# Designing a nanobody against a Streptomycetaceae secreted protein

The target is a secreted protein from Streptomycetaceae, or possibly one domain of it.

Target sequence: MTGEGSAPGAPAAGTPEAGGFAVDARDGRVGRVVGRSGPNVRLRPPGGGPEWECPSEAVRPASRGVVLRARVAEANRESQLPR

Its binding site spans strands, loops and helices, mixing small hydrophobic side chains with charged ones.

Starting nanobody: QVQLVESGGGLVQAGGSLRLSCTASGYLFDIVSTAWYRQAPGKERELVAAILDDDFPFYADSVKGRFTISRDNTKNTVSLQMDSLKPEDTAVYYCNAKRLPDYSVDLDDFWGQGTQVTVSS

The predicted pose of the binder on its target:
Amino acid sequence: MTGEGSAPGAPAAGTPEAGGFAVDARDGRVGRVVGRSGPNVRLRPPGGGPEWECPSEAVRPASRGVVLRARVAEANRESQLPR
Amino acid sequence: QVQLVESGGGLVQAGGSLRLSCTASGYLFDIVSTAWYRQAPGKERELVAAILDDDFPFYADSVKGRFTISRDNTKNTVSLQMDSLKPEDTAVYYCNAKRLPDYSVDLDDFWGQGTQVTVSS
């Protein structure tokens, strides 16, 4: 809502929940939260590929629109995965 | 499919200011992030600032408080206001956009050609 230009600025209402989707503010990548490692959150790309770590200060909850798109990408990807 | 054109680079004295602009055209639906990266000679390309589709900005520690990223949706333009410039800010600055396409498993990256920023003492 307010312009987000500050490191001290709180993110929108919440921290992404475990198992929910989040955005890495550094580069806009979307991932499912799959764990934590110290100050970092581990994210899994919805379309497949290697997981990555994102500092907690760069992790944002994904908007509803982004979640819906990420769920579609994840579902399509999972239909293609080997067992 | 997404074309990005940077402008605003140049030569400036330390302490000065520059404003970079990145104008996007083509298929612009589902852009989730627009960002500025920079690469100085002999160094890896690094993120400078990013702005998400909800206007949340992110800054590298080295530029916080000096640089401001902003978006003008009416012109499909993302700008980087760079104040209090230092010689270590000298680099080629690249605009980047990331799209999460329908039904795709990969995030699409699009890059501009780069614009040189040189900060002299």
């Amino acid at each position: 809502m307010t312009g987000e230009g500050s490191a001290p600025g709180a993110p929108a209402a919440g921290t992404p929940e475990a198992g929910g989707f989040a955005v890495d503010a550094r580069d806009g990548r979307v991932g499912r939260v799959v764990g934590r490692s110290g100050p970092n959150v581990r994210l899994r790309p919805p379309g497949g590929g290697p997981e990555w770590e994102c500092p907690s200060e760069a992790v944002r909850p994904a908007s509803r629109g982004v979640v819906l798109r990420a769920r579609v990408a994840e579902a399509n990807r999972e239909s293609q995965l080997p067992r | 499919q997404v074309q990005l054109v940077e402008s605003g680079g140049g030569l400036v004295q330390a302490g000065g200011s520059l404003r970079l602009s990145c104008t996007a055209s083509g298929y612009l639906f589902d852009i989730v992030s627009t960002a500025w990266y920079r690469q100085a000679p002999g160094k890896e390309r690094e993120l400078v600032a990013a702005i998400l589709d909800d206007d949340f900005p992110f800054y590298a520690d080295s530029v916080k408080g000096r640089f401001t990223i902003s978006r003008d949706n009416t012109k499909n333009t993302v700008s980087l206001q760079m104040d209090s410039l230092k010689p270590e800010d000298t680099a080629v600055y690249y605009c980047n956009a990331k799209r999460l396409p329908d039904y795709s498993v990969d995030l699409d990256d699009f890059w501009g050609q780069g614009t040189q920023v040189t900060v002299s003492s």

Numbering is sequential along each chain, not by an antibody scheme. Initially, binder Leu52, Phe56 and Phe58, in the binding loop CDR2, gather around target Ala25. Binder Asp54 forms a salt bridge with target Arg60, while binder Asp30 and Asp102 pair with target Arg69.

Every structure here is computed, and every statement about binding is a prediction from a modeled interface, not a measurement. Each variant edits the working design, the best nanobody so far.

## Asp55 to His

Problem: What happens when Asp55 to His removes a negative charge from CDR2?

Solution: The variant is predicted to bind worse and is dropped. Asp55 has no stable target contact, yet the variant cannot be placed reliably. The contacts do not explain why.

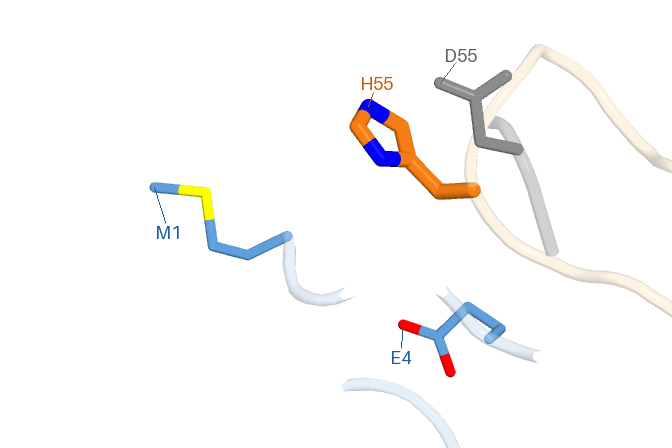
Asp55 to His, overlaid on the earlier pose near target Met1 and Glu4, with the old side chain gray, the new one orange and target residues blue. These views use one predicted model apiece and draw its polar contacts as dashes; the text counts only contacts that most of the models share.

## Ala50 to Ile

Problem: Does Ala50 to Ile, adding hydrophobic bulk to CDR2, help?

Solution: Predicted binding is about the same, so Ala50 stays. Alanine grazes target Ala25 and Arg26, whereas isoleucine rests against target Asp27. The binder shifts and gains other contacts without a net benefit.

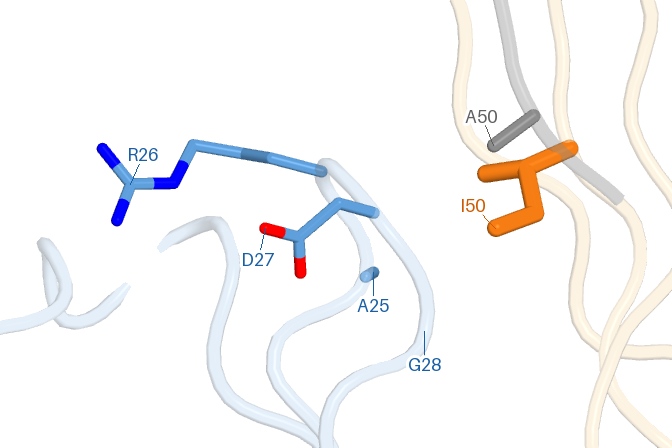
Ala50 to Ile beside target Ala25, Arg26 and Asp27.

## Ser33 to Asp, Lys98 to Arg, Val105 to Thr

Problem: How does Ser33 to Asp in CDR1 fare with Lys98 to Arg and Val105 to Thr in CDR3?

Solution: Predicted binding is far worse, and none is kept. The original residues lie by target Asp27, Gly28 and Gly47; the variant has no reliable placement. A new acid near target Asp27 may be repelled, but no edit is isolated.

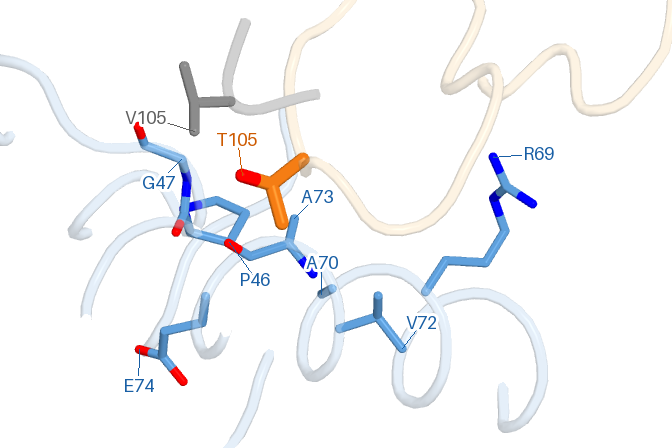
Val105 to Thr, overlaid on the earlier pose near target Pro46, Gly47 and Arg69.

## Tyr103 to Arg

Problem: What follows when Tyr103 to Arg trades a CDR3 ring for a positive charge?

Solution: This variant is predicted to bind better and becomes the working design. Tyrosine lies against target Val72, while arginine finds no lasting partner. Binder Leu52 gains contact with target Arg60, so the benefit may be indirect.

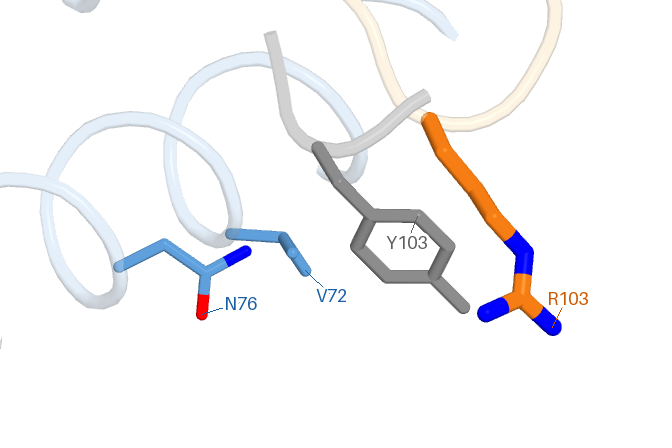
Tyr103 to Arg near target Val72 and Asn76.

## Ser33 to Pro, Phe58 to Leu

Problem: Do Ser33 to Pro in CDR1 and Phe58 to Leu in CDR2 suit the site?

Solution: The pair is predicted to bind far more weakly and is discarded. Ser33 only brushes target Gly28, but Phe58 covers target Ala25, Arg26 and Ala58. No convincing complex emerges, perhaps because the ring is lost or proline constrains CDR1.

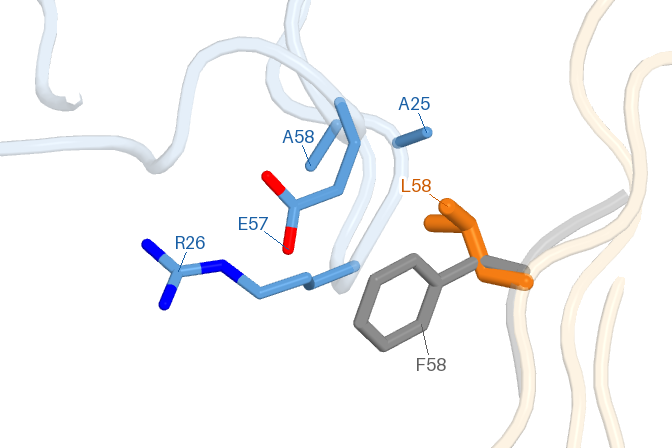
Phe58 to Leu, overlaid on the earlier pose near target Ala25, Arg26 and Ala58.

## Asp54 to Glu

Problem: Does Asp54 to Glu, lengthening a CDR2 acid by one carbon, matter?

Solution: Predicted binding is far worse, so Asp54 remains. Aspartate forms a salt bridge with target Arg60, and with glutamate the binder's position becomes uncertain. The pairing seems to depend on reach as well as charge.

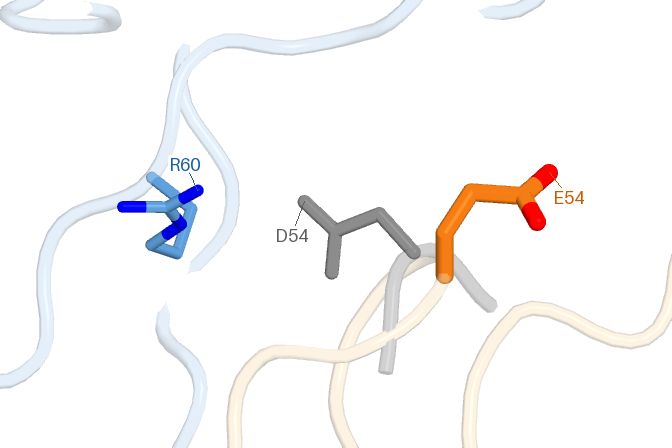
Asp54 to Glu, overlaid on the earlier pose beside target Arg60.

## Leu52 to Trp, Phe56 to Gln, Leu100 to Asp

Problem: What comes of Leu52 to Trp and Phe56 to Gln in CDR2, plus Leu100 to Asp in CDR3?

Solution: The variant is predicted to bind far worse and is set aside. Leu52 and Phe56 both meet target Ala25 and Arg60, and Leu100 meets target Arg69. Crowding or lost hydrophobic surface could explain why no dependable pose remains.

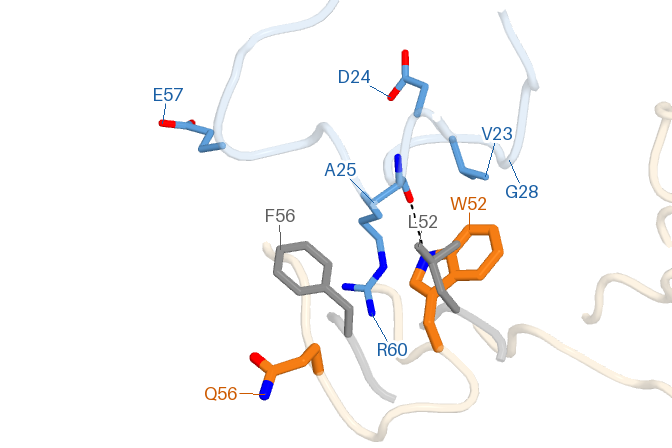
Leu52 to Trp and Phe56 to Gln near target Val23, Ala25 and Arg60.

## Ser33 to Gln

Problem: How does CDR1 respond to Ser33 to Gln, a longer neutral side chain?

Solution: The nanobody is predicted to bind more tightly, and the edit is kept. Serine scarcely reaches target Gly28. Glutamine hydrogen-bonds to the backbone of target Ala25 and Arg26 and lies against Asp27 and Gly28. Its length apparently brings a hydrogen-bonding amide within reach of this loop.

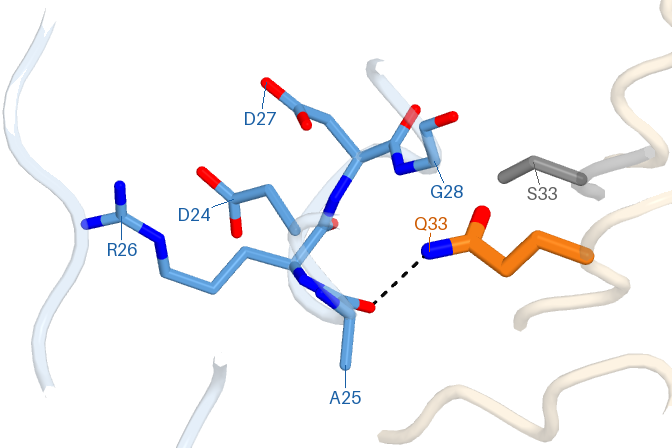
Ser33 to Gln beside target Asp24 through Gly28.

## Asp54 to Arg, Leu100 to Trp, Asp102 to Ala

Problem: What results from Asp54 to Arg in CDR2 with Leu100 to Trp and Asp102 to Ala in CDR3?

Solution: Far weaker binding is predicted, and the working design stands. Trp100 extends beyond leucine's partner, target Arg69, to Val30, Pro46, Val66 and Ala70. However, the replaced aspartates' salt bridges to target Arg60 and Arg69 vanish, and binder Arg54 may repel the former. These costs plausibly outweigh the added packing.

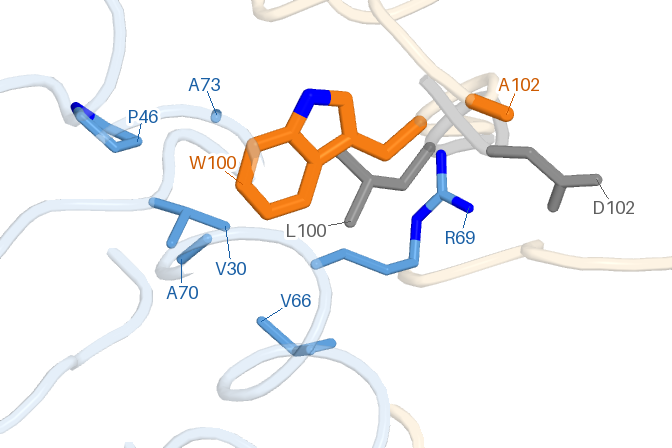
Leu100 to Trp and Asp102 to Ala near target Val30, Val66 and Arg69.

## Asp102 to Pro

Problem: What does Asp102 to Pro, restricting the CDR3 backbone, do?

Solution: The variant is predicted to bind far worse, so Asp102 stays. Aspartate pairs with target Arg69, while proline leaves no trustworthy pose. Either lost charge or an altered loop shape could be responsible.

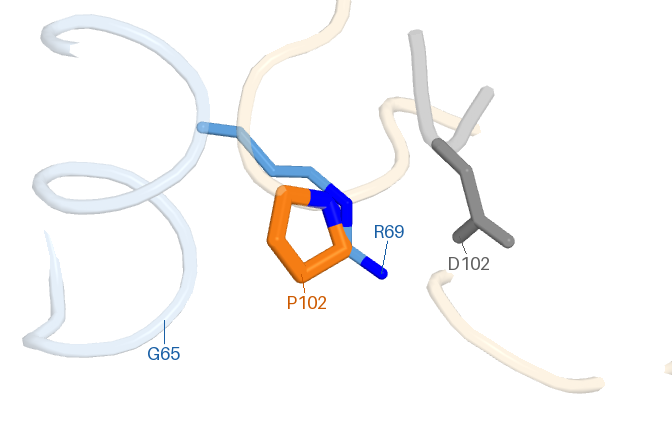
Asp102 to Pro, overlaid on the earlier pose near target Gly65 and Arg69.

## Lys98 to Arg, Leu100 to Phe, Asp109 to Ser

Problem: How do Lys98 to Arg, Leu100 to Phe and Asp109 to Ser fare together in CDR3?

Solution: The variant is predicted to bind better, and all three carry forward. Arg98 keeps lysine's contact with target Asp27 and adds a hydrogen bond to its backbone. Phe100 retains target Arg69, adds a backbone hydrogen bond there, and spreads across target Val30, Pro46, Val66 and Ala70. Position 109 has no steady partner either way.

A ring on this hydrophobic patch may offset the loss of binder Asp102's salt bridge, though no single edit can take the credit.

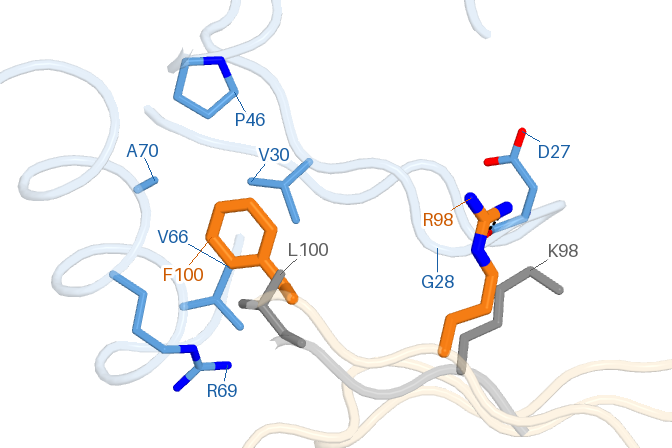
Leu100 to Phe and Lys98 to Arg with target Asp27, Val30, Val66 and Arg69.

## Phe58 to Pro, Phe100 to Ile

Problem: What happens with Phe58 to Pro in CDR2 and Phe100 to Ile in CDR3?

Solution: Predicted binding falls sharply, and neither is kept. Phe58 spans target Ala25, Arg26, Glu57 and Ala58, while Phe100 covers the patch around target Val30. The variant cannot be positioned with confidence, possibly because smaller side chains leave these surfaces uncovered.

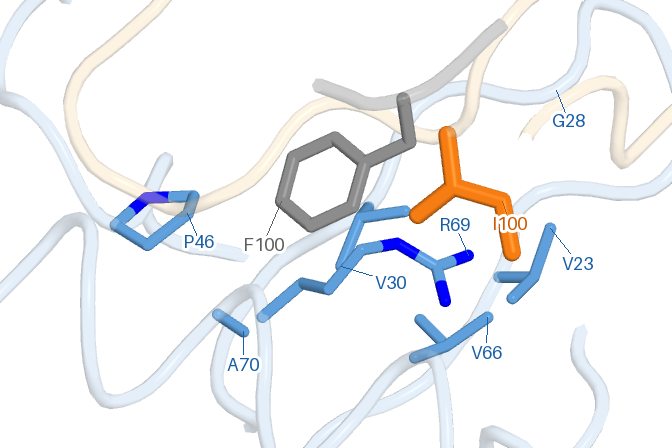
Phe100 to Ile, overlaid on the earlier pose near target Val30, Val66 and Arg69.

## Val32 to Ile, Phe58 to Tyr

Problem: Do Val32 to Ile in CDR1 and Phe58 to Tyr in CDR2 make a difference?

Solution: The variant is predicted to bind about as well and is not adopted. Ile32 keeps target Val23 and exchanges Gly28 for Val66. Tyr58 keeps phenylalanine's partners except target Glu57, suggesting that either ring can serve.

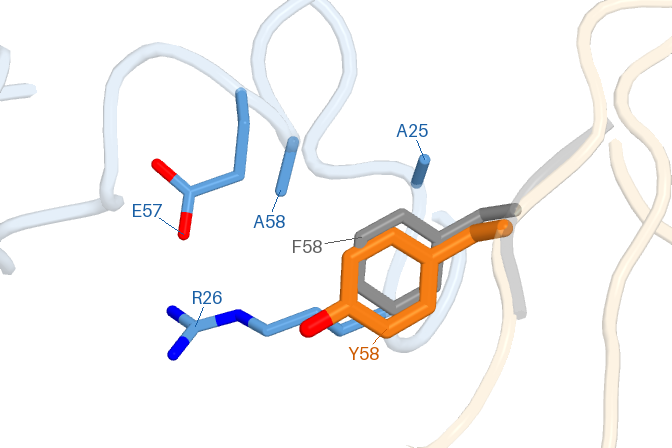
Phe58 to Tyr beside target Ala25, Arg26, Glu57 and Ala58.

## Asp53 to His

Problem: How does Asp53 to His, replacing a CDR2 acid with a ring, turn out?

Solution: It is predicted to bind more weakly, so Asp53 remains. Aspartate hydrogen-bonds to target Ser63. Histidine instead bonds to the backbone of target Pro61 and touches Ala62 and Ser63. These contacts alone do not explain the decline.

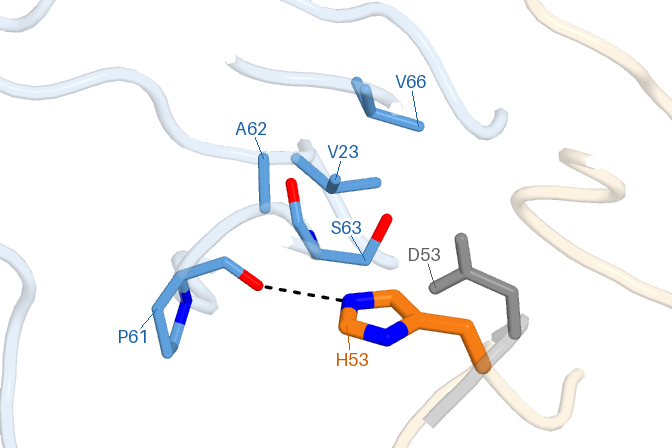
Asp53 to His near target Pro61, Ala62 and Ser63.

## Phe56 to Glu

Problem: Does Phe56 to Glu, adding an acid to CDR2, suit this target?

Solution: The variant is predicted to bind far worse and is dropped. Phenylalanine lies against target Ala25 and Arg60. Glutamate touches only the arginine and forms no salt bridge, so this position appears to need a broad nonpolar face.

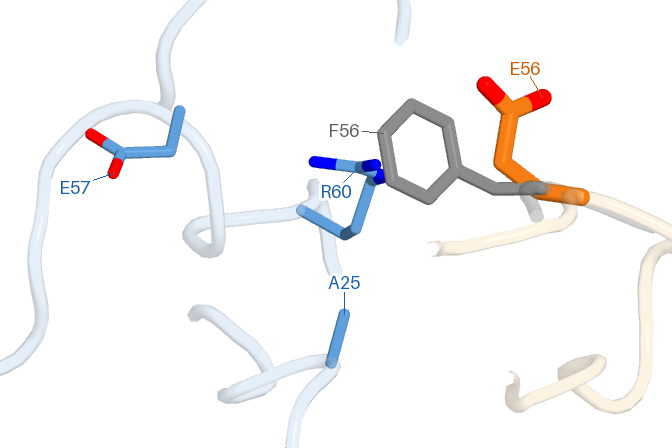
Phe56 to Glu near target Ala25, Glu57 and Arg60.

## Val32 to Ile, Pro101 to Arg

Problem: What if Val32 to Ile in CDR1 comes with Pro101 to Arg in CDR3?

Solution: Tighter binding is predicted, and both join the working design. Val32 rests on target Val23 and Gly28, which isoleucine only skims. Pro101 has no steady partner, and arginine just grazes target Arg69.

The pose shifts, however. Binder Asp102 and Ser104 gain backbone hydrogen bonds to target Arg69, and binder Val105 reaches target Val30, while binder Asp30, Asp53 and Phe58 each lose a contact. Removing proline may let CDR3 resettle, but that edit is not tested alone.

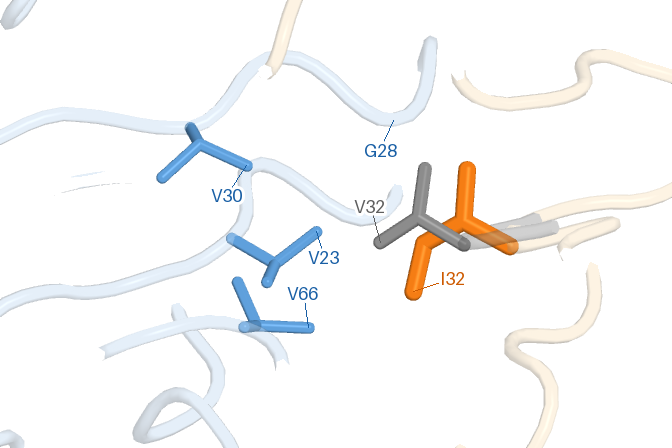
Val32 to Ile near target Val23, Gly28, Val30 and Val66.

## Leu52 to Phe, Phe56 to His, Ser104 to Arg

Problem: How do Leu52 to Phe and Phe56 to His in CDR2 combine with Ser104 to Arg in CDR3?

Solution: The variant is predicted to bind far more weakly and is discarded. Positions 52 and 104 keep their partners. His56 hydrogen-bonds to target Arg60 but loses Ala25, and binder Gln33 and Phe58 lose contacts with target Arg26. This resembles Phe56 to Glu, although any of the edits may contribute.

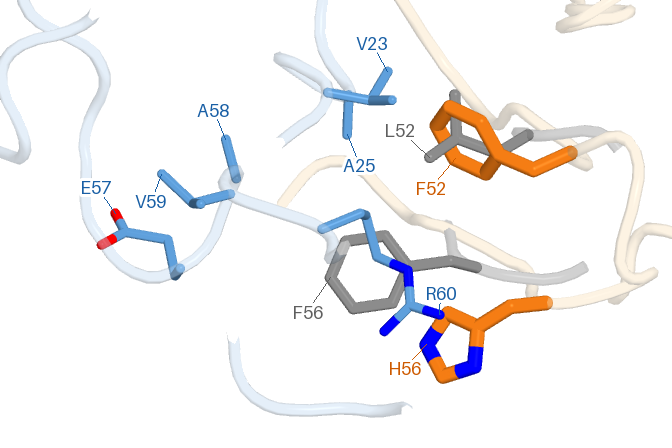
Leu52 to Phe and Phe56 to His near target Val23, Ala25 and Arg60.

## Asp54 to Glu, revisited

Problem: What does Asp54 to Glu do in CDR2 of the current working design?

Solution: Predicted binding is worse, and aspartate stays. Glutamate gives up the salt bridge to target Arg60 and touches target Ser63 instead, again suggesting that length matters.

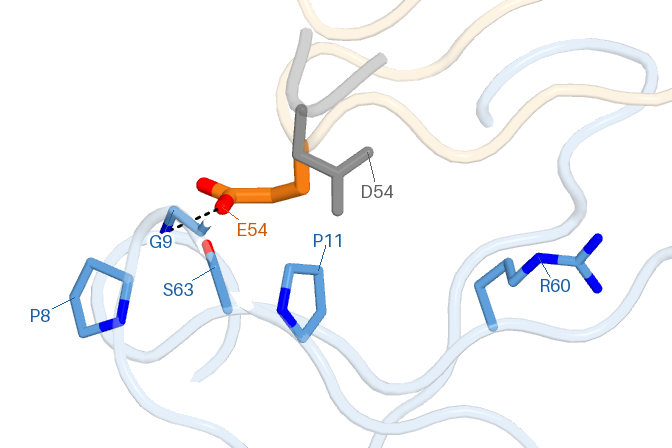
Asp54 to Glu near target Arg60 and Ser63.

## Gln33 to Ala, Asp54 to Glu

Problem: What happens when Gln33 to Ala in CDR1 accompanies Asp54 to Glu in CDR2?

Solution: The pair is predicted to bind worse and is not kept. Ala33 touches target Asp27 but lacks glutamine's hydrogen bonds, and Glu54 loses the bridge to target Arg60. New packing by binder Ala50 and Leu107 apparently fails to compensate.

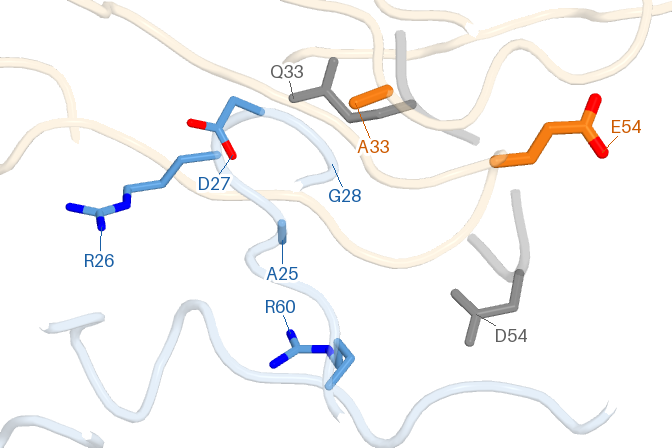
Gln33 to Ala and Asp54 to Glu with target Ala25 through Gly28 and Arg60.

## The resulting design

The best design carries Val32 to Ile, Ser33 to Gln, Lys98 to Arg, Leu100 to Phe, Pro101 to Arg, Tyr103 to Arg and Asp109 to Ser. It is predicted to bind far better than the starting nanobody, and its interface is modeled with confidence.

Final sequence: QVQLVESGGGLVQAGGSLRLSCTASGYLFDIIQTAWYRQAPGKERELVAAILDDDFPFYADSVKGRFTISRDNTKNTVSLQMDSLKPEDTAVYYCNARRFRDRSVDLDSFWGQGTQVTVSS

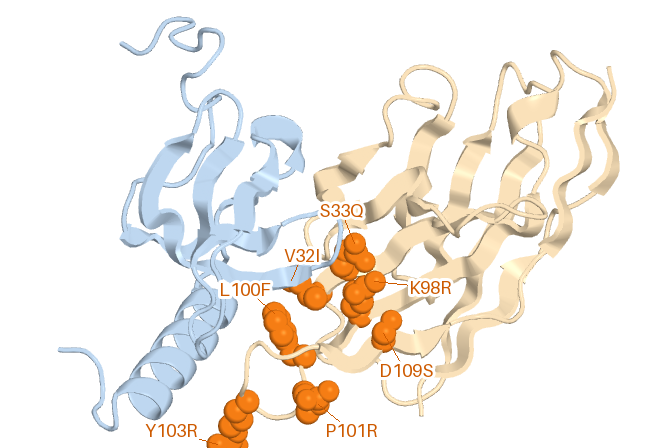
The final complex, with the target pale blue, the binder pale orange and side chains that differ from the start as orange spheres.

## What this target wants

In CDR2, the predictions favor hydrophobic Leu52 and Phe56 over target Ala25 and Arg60, an aromatic ring at binder position 58, and short, acidic Asp54 paired with target Arg60. In CDR1, they favor Gln33, whose neutral amide reaches the backbone of target Ala25 and Arg26.

In CDR3, the favored combination places Arg98 against target Asp27, with binder Phe100 and Val105 on the hydrophobic patch around target Val30. Target Arg69 receives a salt bridge from binder Asp30 and backbone hydrogen bonds from binder Asp102 and Ser104.

The predictions argue against lengthening the binder's acid at 54, polar replacements at 56, histidine at 53 or 55, and proline at 102. Variants that remove the ring at 58 or reverse the charge at 54 also fare poorly, though always alongside other edits. Extra contacts alone do not ensure better predicted binding.